# Questions and Answers on a Minibinder for Ribosomal Protein L22-A

The target is 60S ribosomal protein L22-A from Hanseniaspora.

Target sequence: MAPISARKQKITKTFFIDVSSPVENEIIDSADYVKFLVENIKVEGLKGNLGKAVSVKEENNVVTVVSTVKLSGKYLKYLTKKYLKRASLKEWIRFSSASKVNSYKLSFYQSEQDDVEEEIEEIDVE

Starting binder sequence: ESEFEYYKRLLEMLPEDVETEEDLEDLGEFIEDIVEDPEEVSEEQAEELRRMFRRFIREFLRRNQ

Modelled complex:
């Protein structure tokens, strides 16, 4: 028999969080956000215990989270909302899904009522 | 290994970090996001998560008297 895998089989997930909008508007520091995630993501029930299981880094205003342990976008959303609340930005910045799998973005809330009602045509790309 | 088992495990661990009512609200928003998404959990599973959270709320309030 071939040996049973000498290493645990790991399923790697990669998440992307686009923080360009708030960073370009100078209300969020991407390095500070990455530090928050590193310190607050729990692995094996412990904060600050990422080790080799979870990697968080930023490049070009995209925060990339690579995980070999179970992790969900909703958990990342929970942590992101805590970060925004501490920075007093929760009412201004929304964490939402982007178009790609496991991709998210931080964007400003807009009042759809004012923007849409005035003159806008709801005829869109289709 | 399922999404429900994952969230159940998180709900067992995350309350340890809840020290204030503000922290409790943050946890409640997390649970609502999960239970409102039928792709994550069934209605039966959602009710179990809600029940776990309600138990934590009662324990939290008791400890903070």

Every structure and outcome here is computed: the binding verdicts express predicted interface quality, and no experiment stands behind them.

## 1. D23→N with D33→H

Problem: The incumbent is the starting design. Both edits fall on binder helix 2. D23 only grazes target K82, while D33 packs against target K74 and forms a salt bridge with K77. Would this pair of edits be a predicted step backward for this binder?

Solution: Yes, a large one; the incumbent stays. The variant has no reliably predicted placement, so its new contacts can't be read. Both edits remove a negative charge facing lysines, which probably hurts, though the two effects can't be separated.

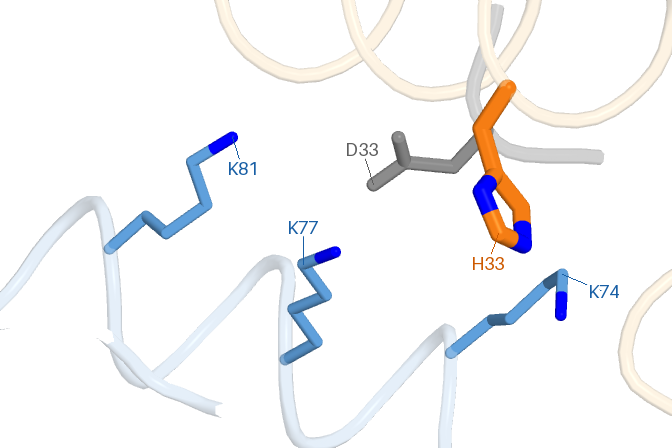
Close-up of D33→H laid onto the earlier design's pose, with the old side chain gray, the new one orange and target residues K74, K77 and K81 blue. Here and below, any dashes link polar atoms that lie close in one sampled model; some don't hold up in repeat predictions, and the text doesn't count them.

## 2. M13→F with E25→Y

Problem: M13, on binder helix 1, packs on target G45, and its backbone hydrogen-bonds to target K42. E25, on helix 2, has no steady contact with the target. I'd welcome your opinion on whether this variant pushes the predicted affinity up or down.

Solution: Neither direction, it seems, so the edits are not carried forward. F13 keeps both of M13's contacts, and Y25 remains without a steady one. One nonpolar side chain has replaced another at position 13, which probably explains the small effect there.

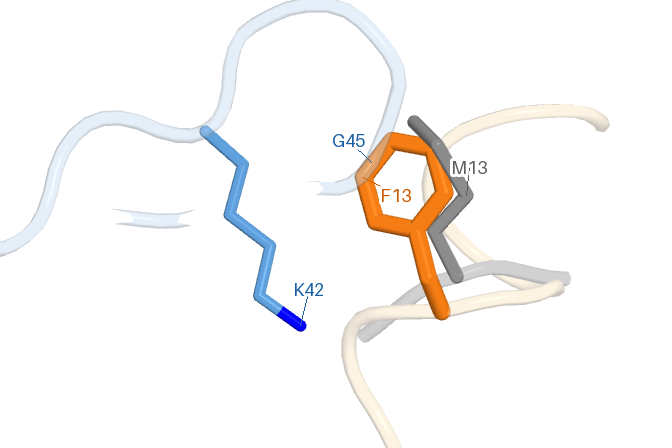
Close-up of M13→F, with target residues K42 and G45.

## 3. D26→P with F30→Q

Problem: Both residues sit on binder helix 2. D26 forms a salt bridge with target K85, and F30 packs against target K74, Y75 and Y78. State whether this variant is predicted to be favourable or unfavourable for binding.

Solution: Strongly unfavourable, and the incumbent stands. The model finds no dependable pose, so there are no new contacts to compare. Proline tends to disrupt helices, and glutamine is a poor stand-in for an aromatic ring beside two tyrosines; either edit could be responsible.

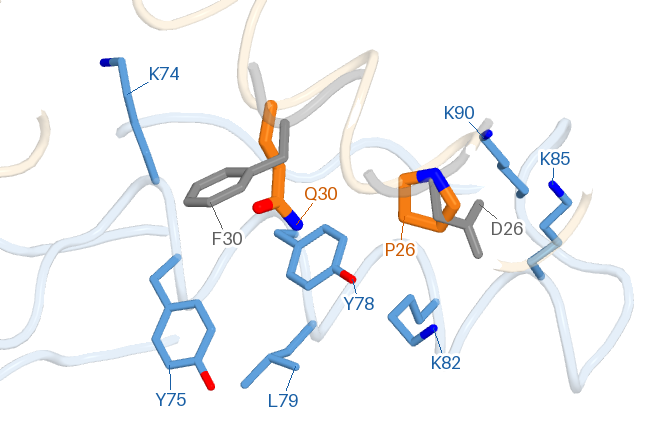
Close-up of F30→Q and D26→P laid onto the earlier design's pose, with target residues K74, Y75, Y78, L79, K82, K85 and K90.

## 4. E22→R, D23→V and E40→Q

Problem: On binder helix 2, E22 and D23 make only slight contact with target K85 and K82 respectively. E40, in a loop, packs on target K74 and forms a salt bridge with it. What's the predicted verdict on this variant?

Solution: Unfavourable, with far weaker predicted binding; none of the three edits is kept. No trustworthy placement emerges, so the new contacts are unknown. Together the edits strip three negative charges from a binder facing many lysines and add a positive one, a plausible cause that can't be pinned on a single position.

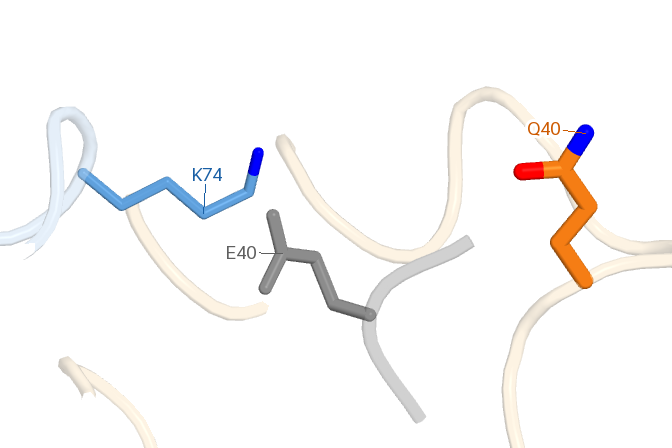
Close-up of E40→Q laid onto the earlier design's pose, with target residue K74.

## 5. L14→I, E22→Y and F30→W

Problem: L14, on binder helix 1, packs on target K42, Y75 and Y78. On helix 2, E22 lightly touches target K85, and F30 packs on K74, Y75 and Y78. Would this variant be a predicted step backward?

Solution: Yes, binding is predicted to worsen greatly, and the incumbent is unchanged. Again the pose is too uncertain to give contacts. Tryptophan is still aromatic but bulkier than phenylalanine, so size may matter at position 30; the edits at 14 and 22 could equally share the blame.

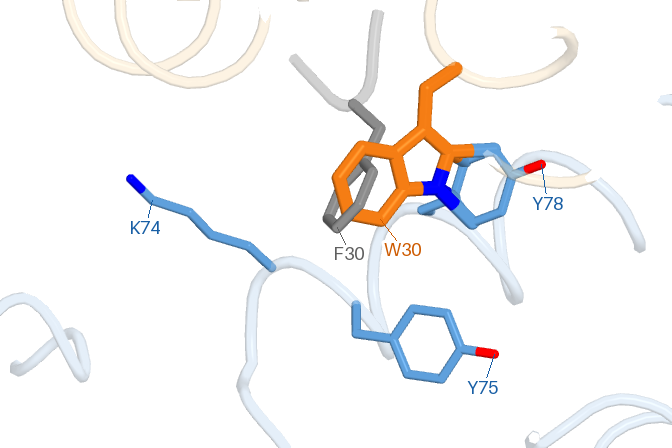
Close-up of F30→W, with target residues K74, Y75 and Y78.

## 6. E3→L with D37→L

Problem: E3, on binder helix 1, forms a salt bridge with target K70. D37, in a loop, packs on target K74 and forms a salt bridge with it. I'd welcome your opinion: does this variant push predicted affinity up or down?

Solution: Down, and by a lot, so neither edit is adopted. The prediction settles on no clear pose. Leucine cannot form a salt bridge, so the likely cost is two lost charge pairings with lysines, in proportions this variant doesn't reveal.

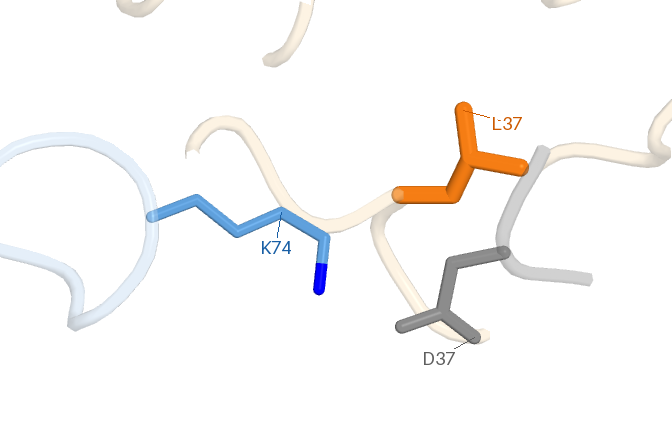
Close-up of D37→L laid onto the earlier design's pose, with target residue K74.

## 7. D26→Q with F30→I

Problem: These are the same two helix 2 positions as in the third variant: D26 forms a salt bridge with target K85, and F30 packs on target K74, Y75 and Y78. State whether the new pair is predicted to be favourable or unfavourable.

Solution: Unfavourable, by a wide margin; the incumbent holds. No pose is predicted with confidence. Isoleucine is nonpolar but lacks a ring, and glutamine lacks a charge, so losing either feature may matter. The variant doesn't say which.

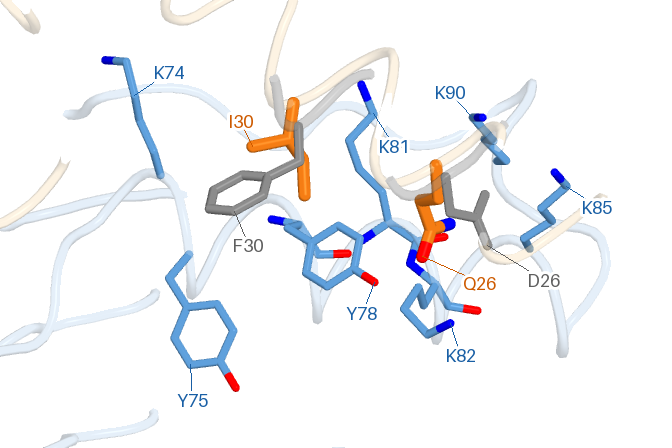
Close-up of D26→Q and F30→I laid onto the earlier design's pose, with target residues K74, Y75, Y78, K81, K82, K85 and K90.

## 8. E25→F with D26→E

Problem: On binder helix 2, E25 has no steady target contact, while D26 forms a salt bridge with target K85. What's the predicted verdict on this variant?

Solution: Neutral. Predicted binding is about unchanged, and the incumbent keeps its place. E26 forms salt bridges with target K82 and K90 instead of K85, and F25 just brushes K90. The negative charge at 26 survives and finds other lysines, which probably accounts for the even result.

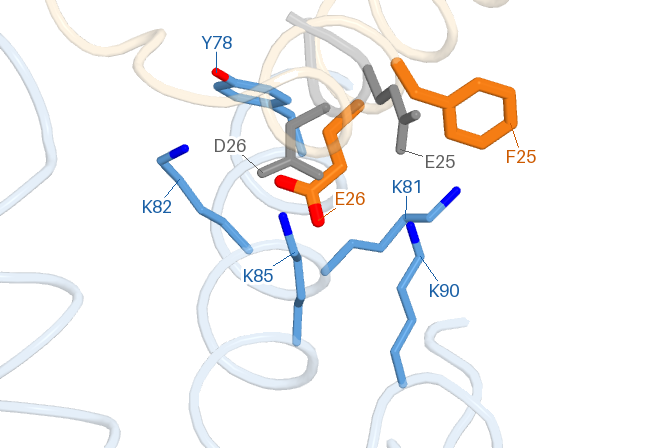
Close-up of D26→E and E25→F, with target residues Y78, K81, K82, K85 and K90.

## 9. L14→F with E40→R

Problem: L14, on binder helix 1, packs on target K42, Y75 and Y78. E40, in a loop, packs on target K74 and forms a salt bridge with it. Would this variant be a predicted step backward?

Solution: Yes, predicted binding worsens, and the incumbent remains. F14 still packs on Y75 and Y78 but leaves K42. R40 places a positive charge near the positive K74, and the binder's E3 and D37 lose their contacts with K70 and K74. Charge repulsion at position 40 is a likely contributor, though F14 may add to the loss.

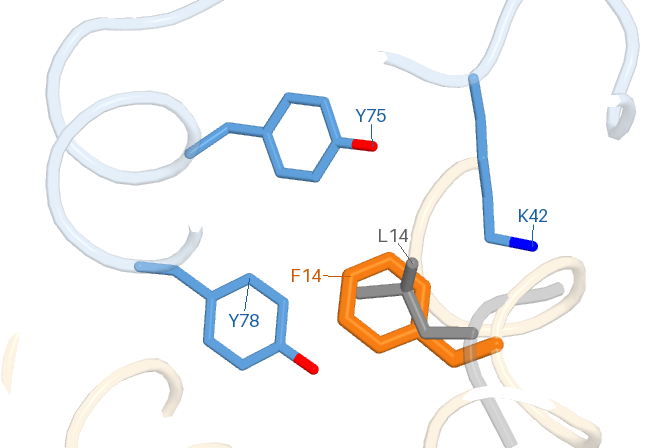
Close-up of L14→F, with target residues K42, Y75 and Y78.

## 10. L10→F with D26→N

Problem: L10, on binder helix 1, packs on target Y75. D26, on helix 2, forms a salt bridge with target K85. I'd welcome your opinion on whether this variant raises or lowers predicted affinity.

Solution: It lowers it, so the edits are dropped. F10 packs on both Y75 and Y78, and N26 packs on Y78 and hydrogen-bonds to its backbone. Elsewhere, the binder's Y6, Y7 and L14 lose packing on L71, S72 and K42. The larger ring at 10 may have disturbed its neighbours, but the lost charge at 26 is also a candidate.

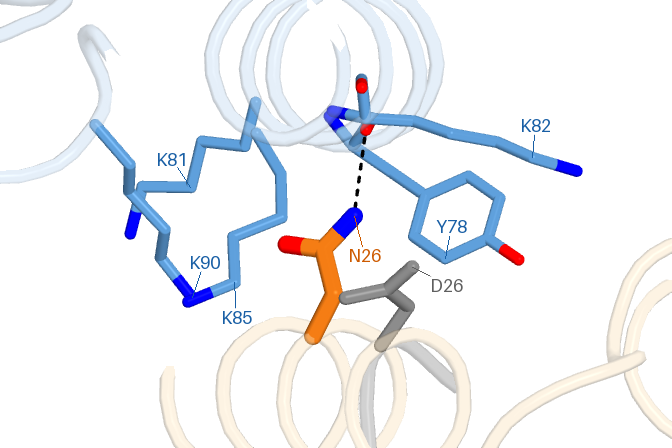
Close-up of D26→N, with target residues Y78, K81, K82, K85 and K90.

## 11. E1→G, E3→M and I34→A

Problem: E1, in a loop at the binder's start, grazes target K70. E3, on helix 1, forms a salt bridge with K70, and I34, on helix 2, lightly touches target K74. State whether this variant is predicted to be favourable or unfavourable.

Solution: Neither; it looks neutral, and the incumbent stays. G1 has no steady contact, M3 packs on K70, and A34 still grazes K74. The binder's S2 gains a hydrogen bond to K70, while D37 loses its packing on K74. Methionine's packing may partly offset the lost salt bridge.

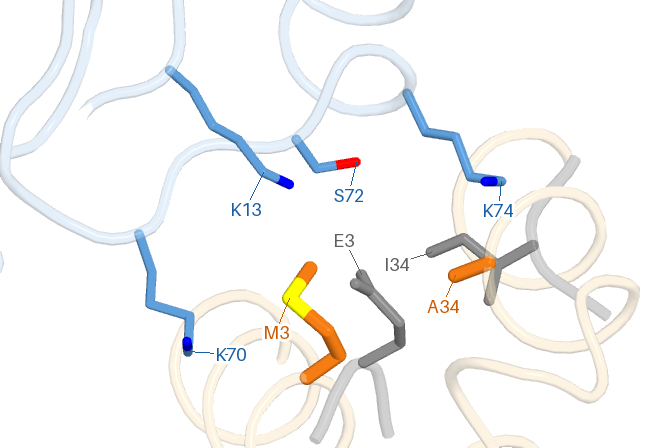
Close-up of E3→M and I34→A, with target residues K13, K70, S72 and K74.

## 12. E3→Y, P15→Y and E32→Q

Problem: E3, on binder helix 1, forms a salt bridge with target K70. P15, on helix 1, and E32, on helix 2, have no steady target contact. What's the predicted verdict on this variant?

Solution: Favourable: predicted binding improves, and all three edits are carried forward in a new incumbent. Y3 packs on K70 and hydrogen-bonds to target K13, while Y15 and Q32 still make no steady contact. M13 loses its backbone hydrogen bond to K42. Tyrosine's ring and hydroxyl together probably help at position 3, although the other two edits aren't ruled out.

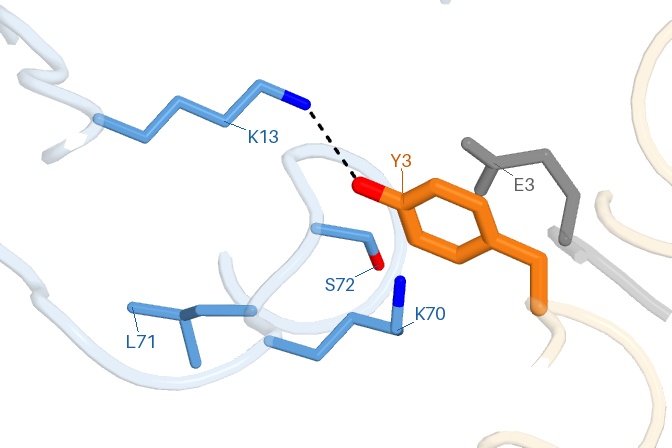
Close-up of E3→Y, with target residues K13, K70, L71 and S72.

## 13. Y7→K, E22→R and E36→L

Problem: Y7, on binder helix 1, packs on target S72 and hydrogen-bonds to it. On helix 2, E22 now packs on target K85 with a salt bridge, and E36 has no steady contact. Would this variant be a predicted step backward from the new incumbent?

Solution: Yes, a large one, so the incumbent is retained. K7 and L36 have no steady contact, and R22 merely grazes K85. Y3 loses its hydrogen bond to K13, despite new contacts from Y6 to the backbone of K70 and from E40 to K74. Adding positive charge opposite a lysine-rich surface is a likely handicap, shared between positions 7 and 22.

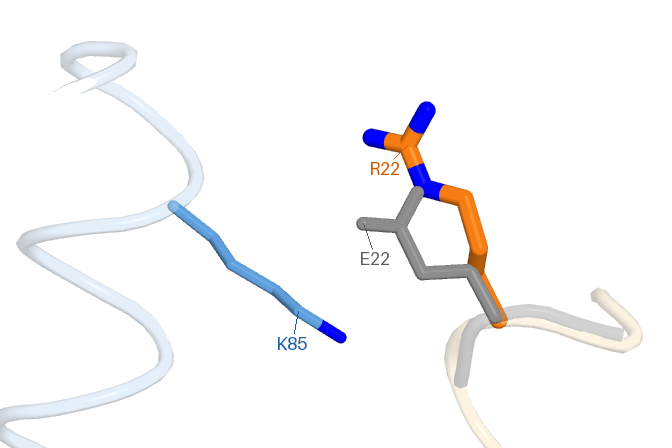
Close-up of E22→R, with target residue K85.

## 14. Y7→S, M13→A and D37→L

Problem: On binder helix 1, Y7 packs on and hydrogen-bonds to target S72, and M13 packs on target K42 and G45. D37, in a loop, packs on target K74 with a salt bridge. I'd welcome your opinion: is predicted affinity pushed up or down?

Solution: Down, and nothing is carried forward. S7 loses steady contact; A13 keeps its packing and gains a backbone hydrogen bond to K42; L37 packs on K74 without the salt bridge. Y3 loses its contacts with K13 and K70, and E40 its salt bridge with K74. Small gains by Y6, L10 and D26 don't compensate. The shorter side chain at 7 and the lost charge at 37 are both plausible causes.

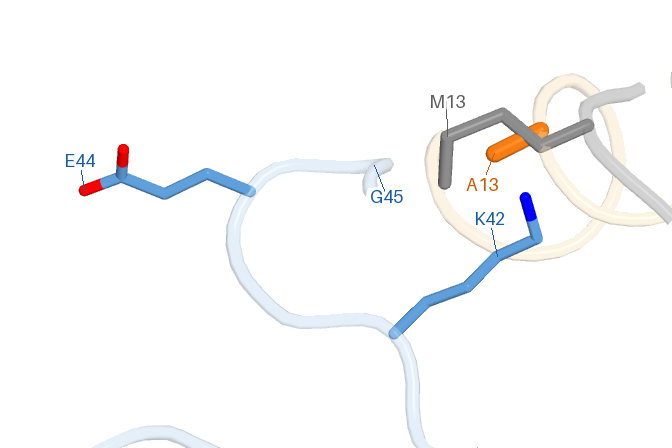
Close-up of M13→A, with target residues K42, E44 and G45.

## 15. K8→R with M13→E

Problem: Both residues are on binder helix 1. K8 has no steady target contact, and M13 packs on target K42 and G45. State whether this variant is predicted to be favourable or unfavourable.

Solution: Favourable, and both edits join the incumbent. E13 packs on G45, and its backbone hydrogen-bonds to K42; R8 still has no steady contact. D26 also gains packing on target K82. A negative side chain near K42 may suit this region, but the contacts alone don't fully explain the gain.

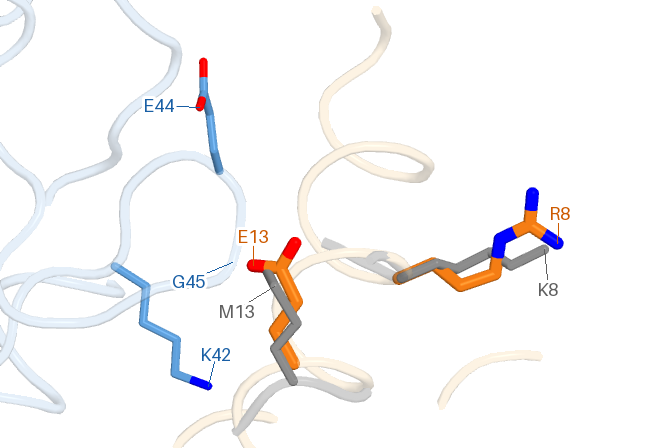
Close-up of M13→E and K8→R, with target residues K42, E44 and G45.

## 16. E22→D with D26→L

Problem: On binder helix 2, E22 packs on target K85 and forms a salt bridge with it. D26 packs on target K82 and forms salt bridges with K82 and K85. What's the predicted verdict on this variant?

Solution: Favourable: predicted binding improves, and both edits are kept. D22 still packs on K85 but loses the salt bridge. L26 packs on Y78, K81, K82 and K90. D33 gains packing on K74, while D23 loses a salt bridge with K82. Broader nonpolar packing at 26 probably outweighs the lost charge pairings.

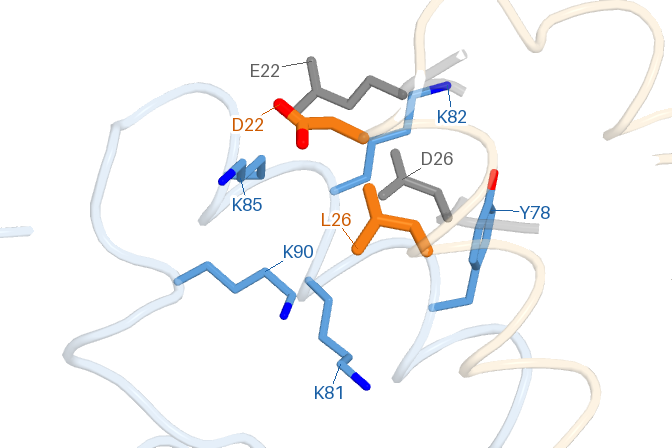
Close-up of D26→L and E22→D, with target residues Y78, K81, K82, K85 and K90.

## The final design and what this target wants

This last variant is the overall best, with a confidently predicted interface and a far better predicted ranking than the starting design.

Final binder sequence: ESYFEYYRRLLEELYEDVETEDDLELLGEFIQDIVEDPEEVSEEQAEELRRMFRRFIREFLRRNQ

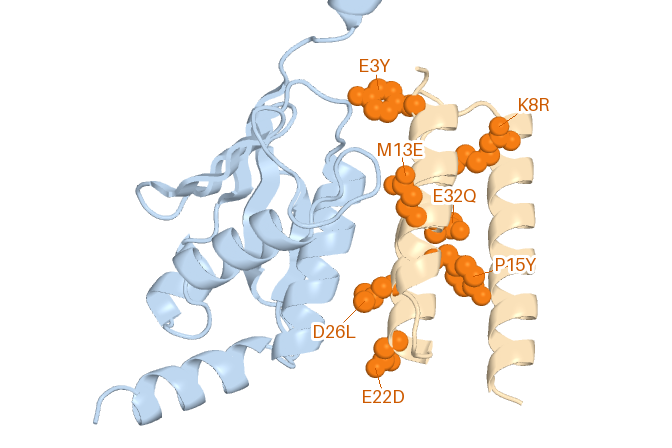
The whole final complex, with the target pale blue, the binder pale orange and the side chains that differ from the start shown as orange spheres.

The predictions favor a binder that pairs acids with the target's many lysines and packs nonpolar or aromatic side chains around Y75 and Y78. F30 anchors that packing: glutamine, tryptophan and isoleucine all fare far worse there, though always alongside other edits. L14 and L10 also look best left alone, with the same caveat.

Acids at 33, 37 and 40 face K74 and K77, and every variant that replaces one ranks lower, never in isolation. D17 and E29, which pair with lysines in the final design, are untested. Position 26 is more flexible: glutamate is neutral and leucine accompanies a gain, so broad packing can stand in for charge.

At position 3, tyrosine looks best, reaching K13 and K70. Y7 is worth keeping for S72, since lysine and serine both lose that contact in variants that rank lower. Position 13 tolerates phenylalanine and appears to welcome glutamate. At 22, the acids look safer than arginine or tyrosine.

What to avoid, on these predictions, is positive charge facing the lysines, proline within helix 2, and trading away several acids at once.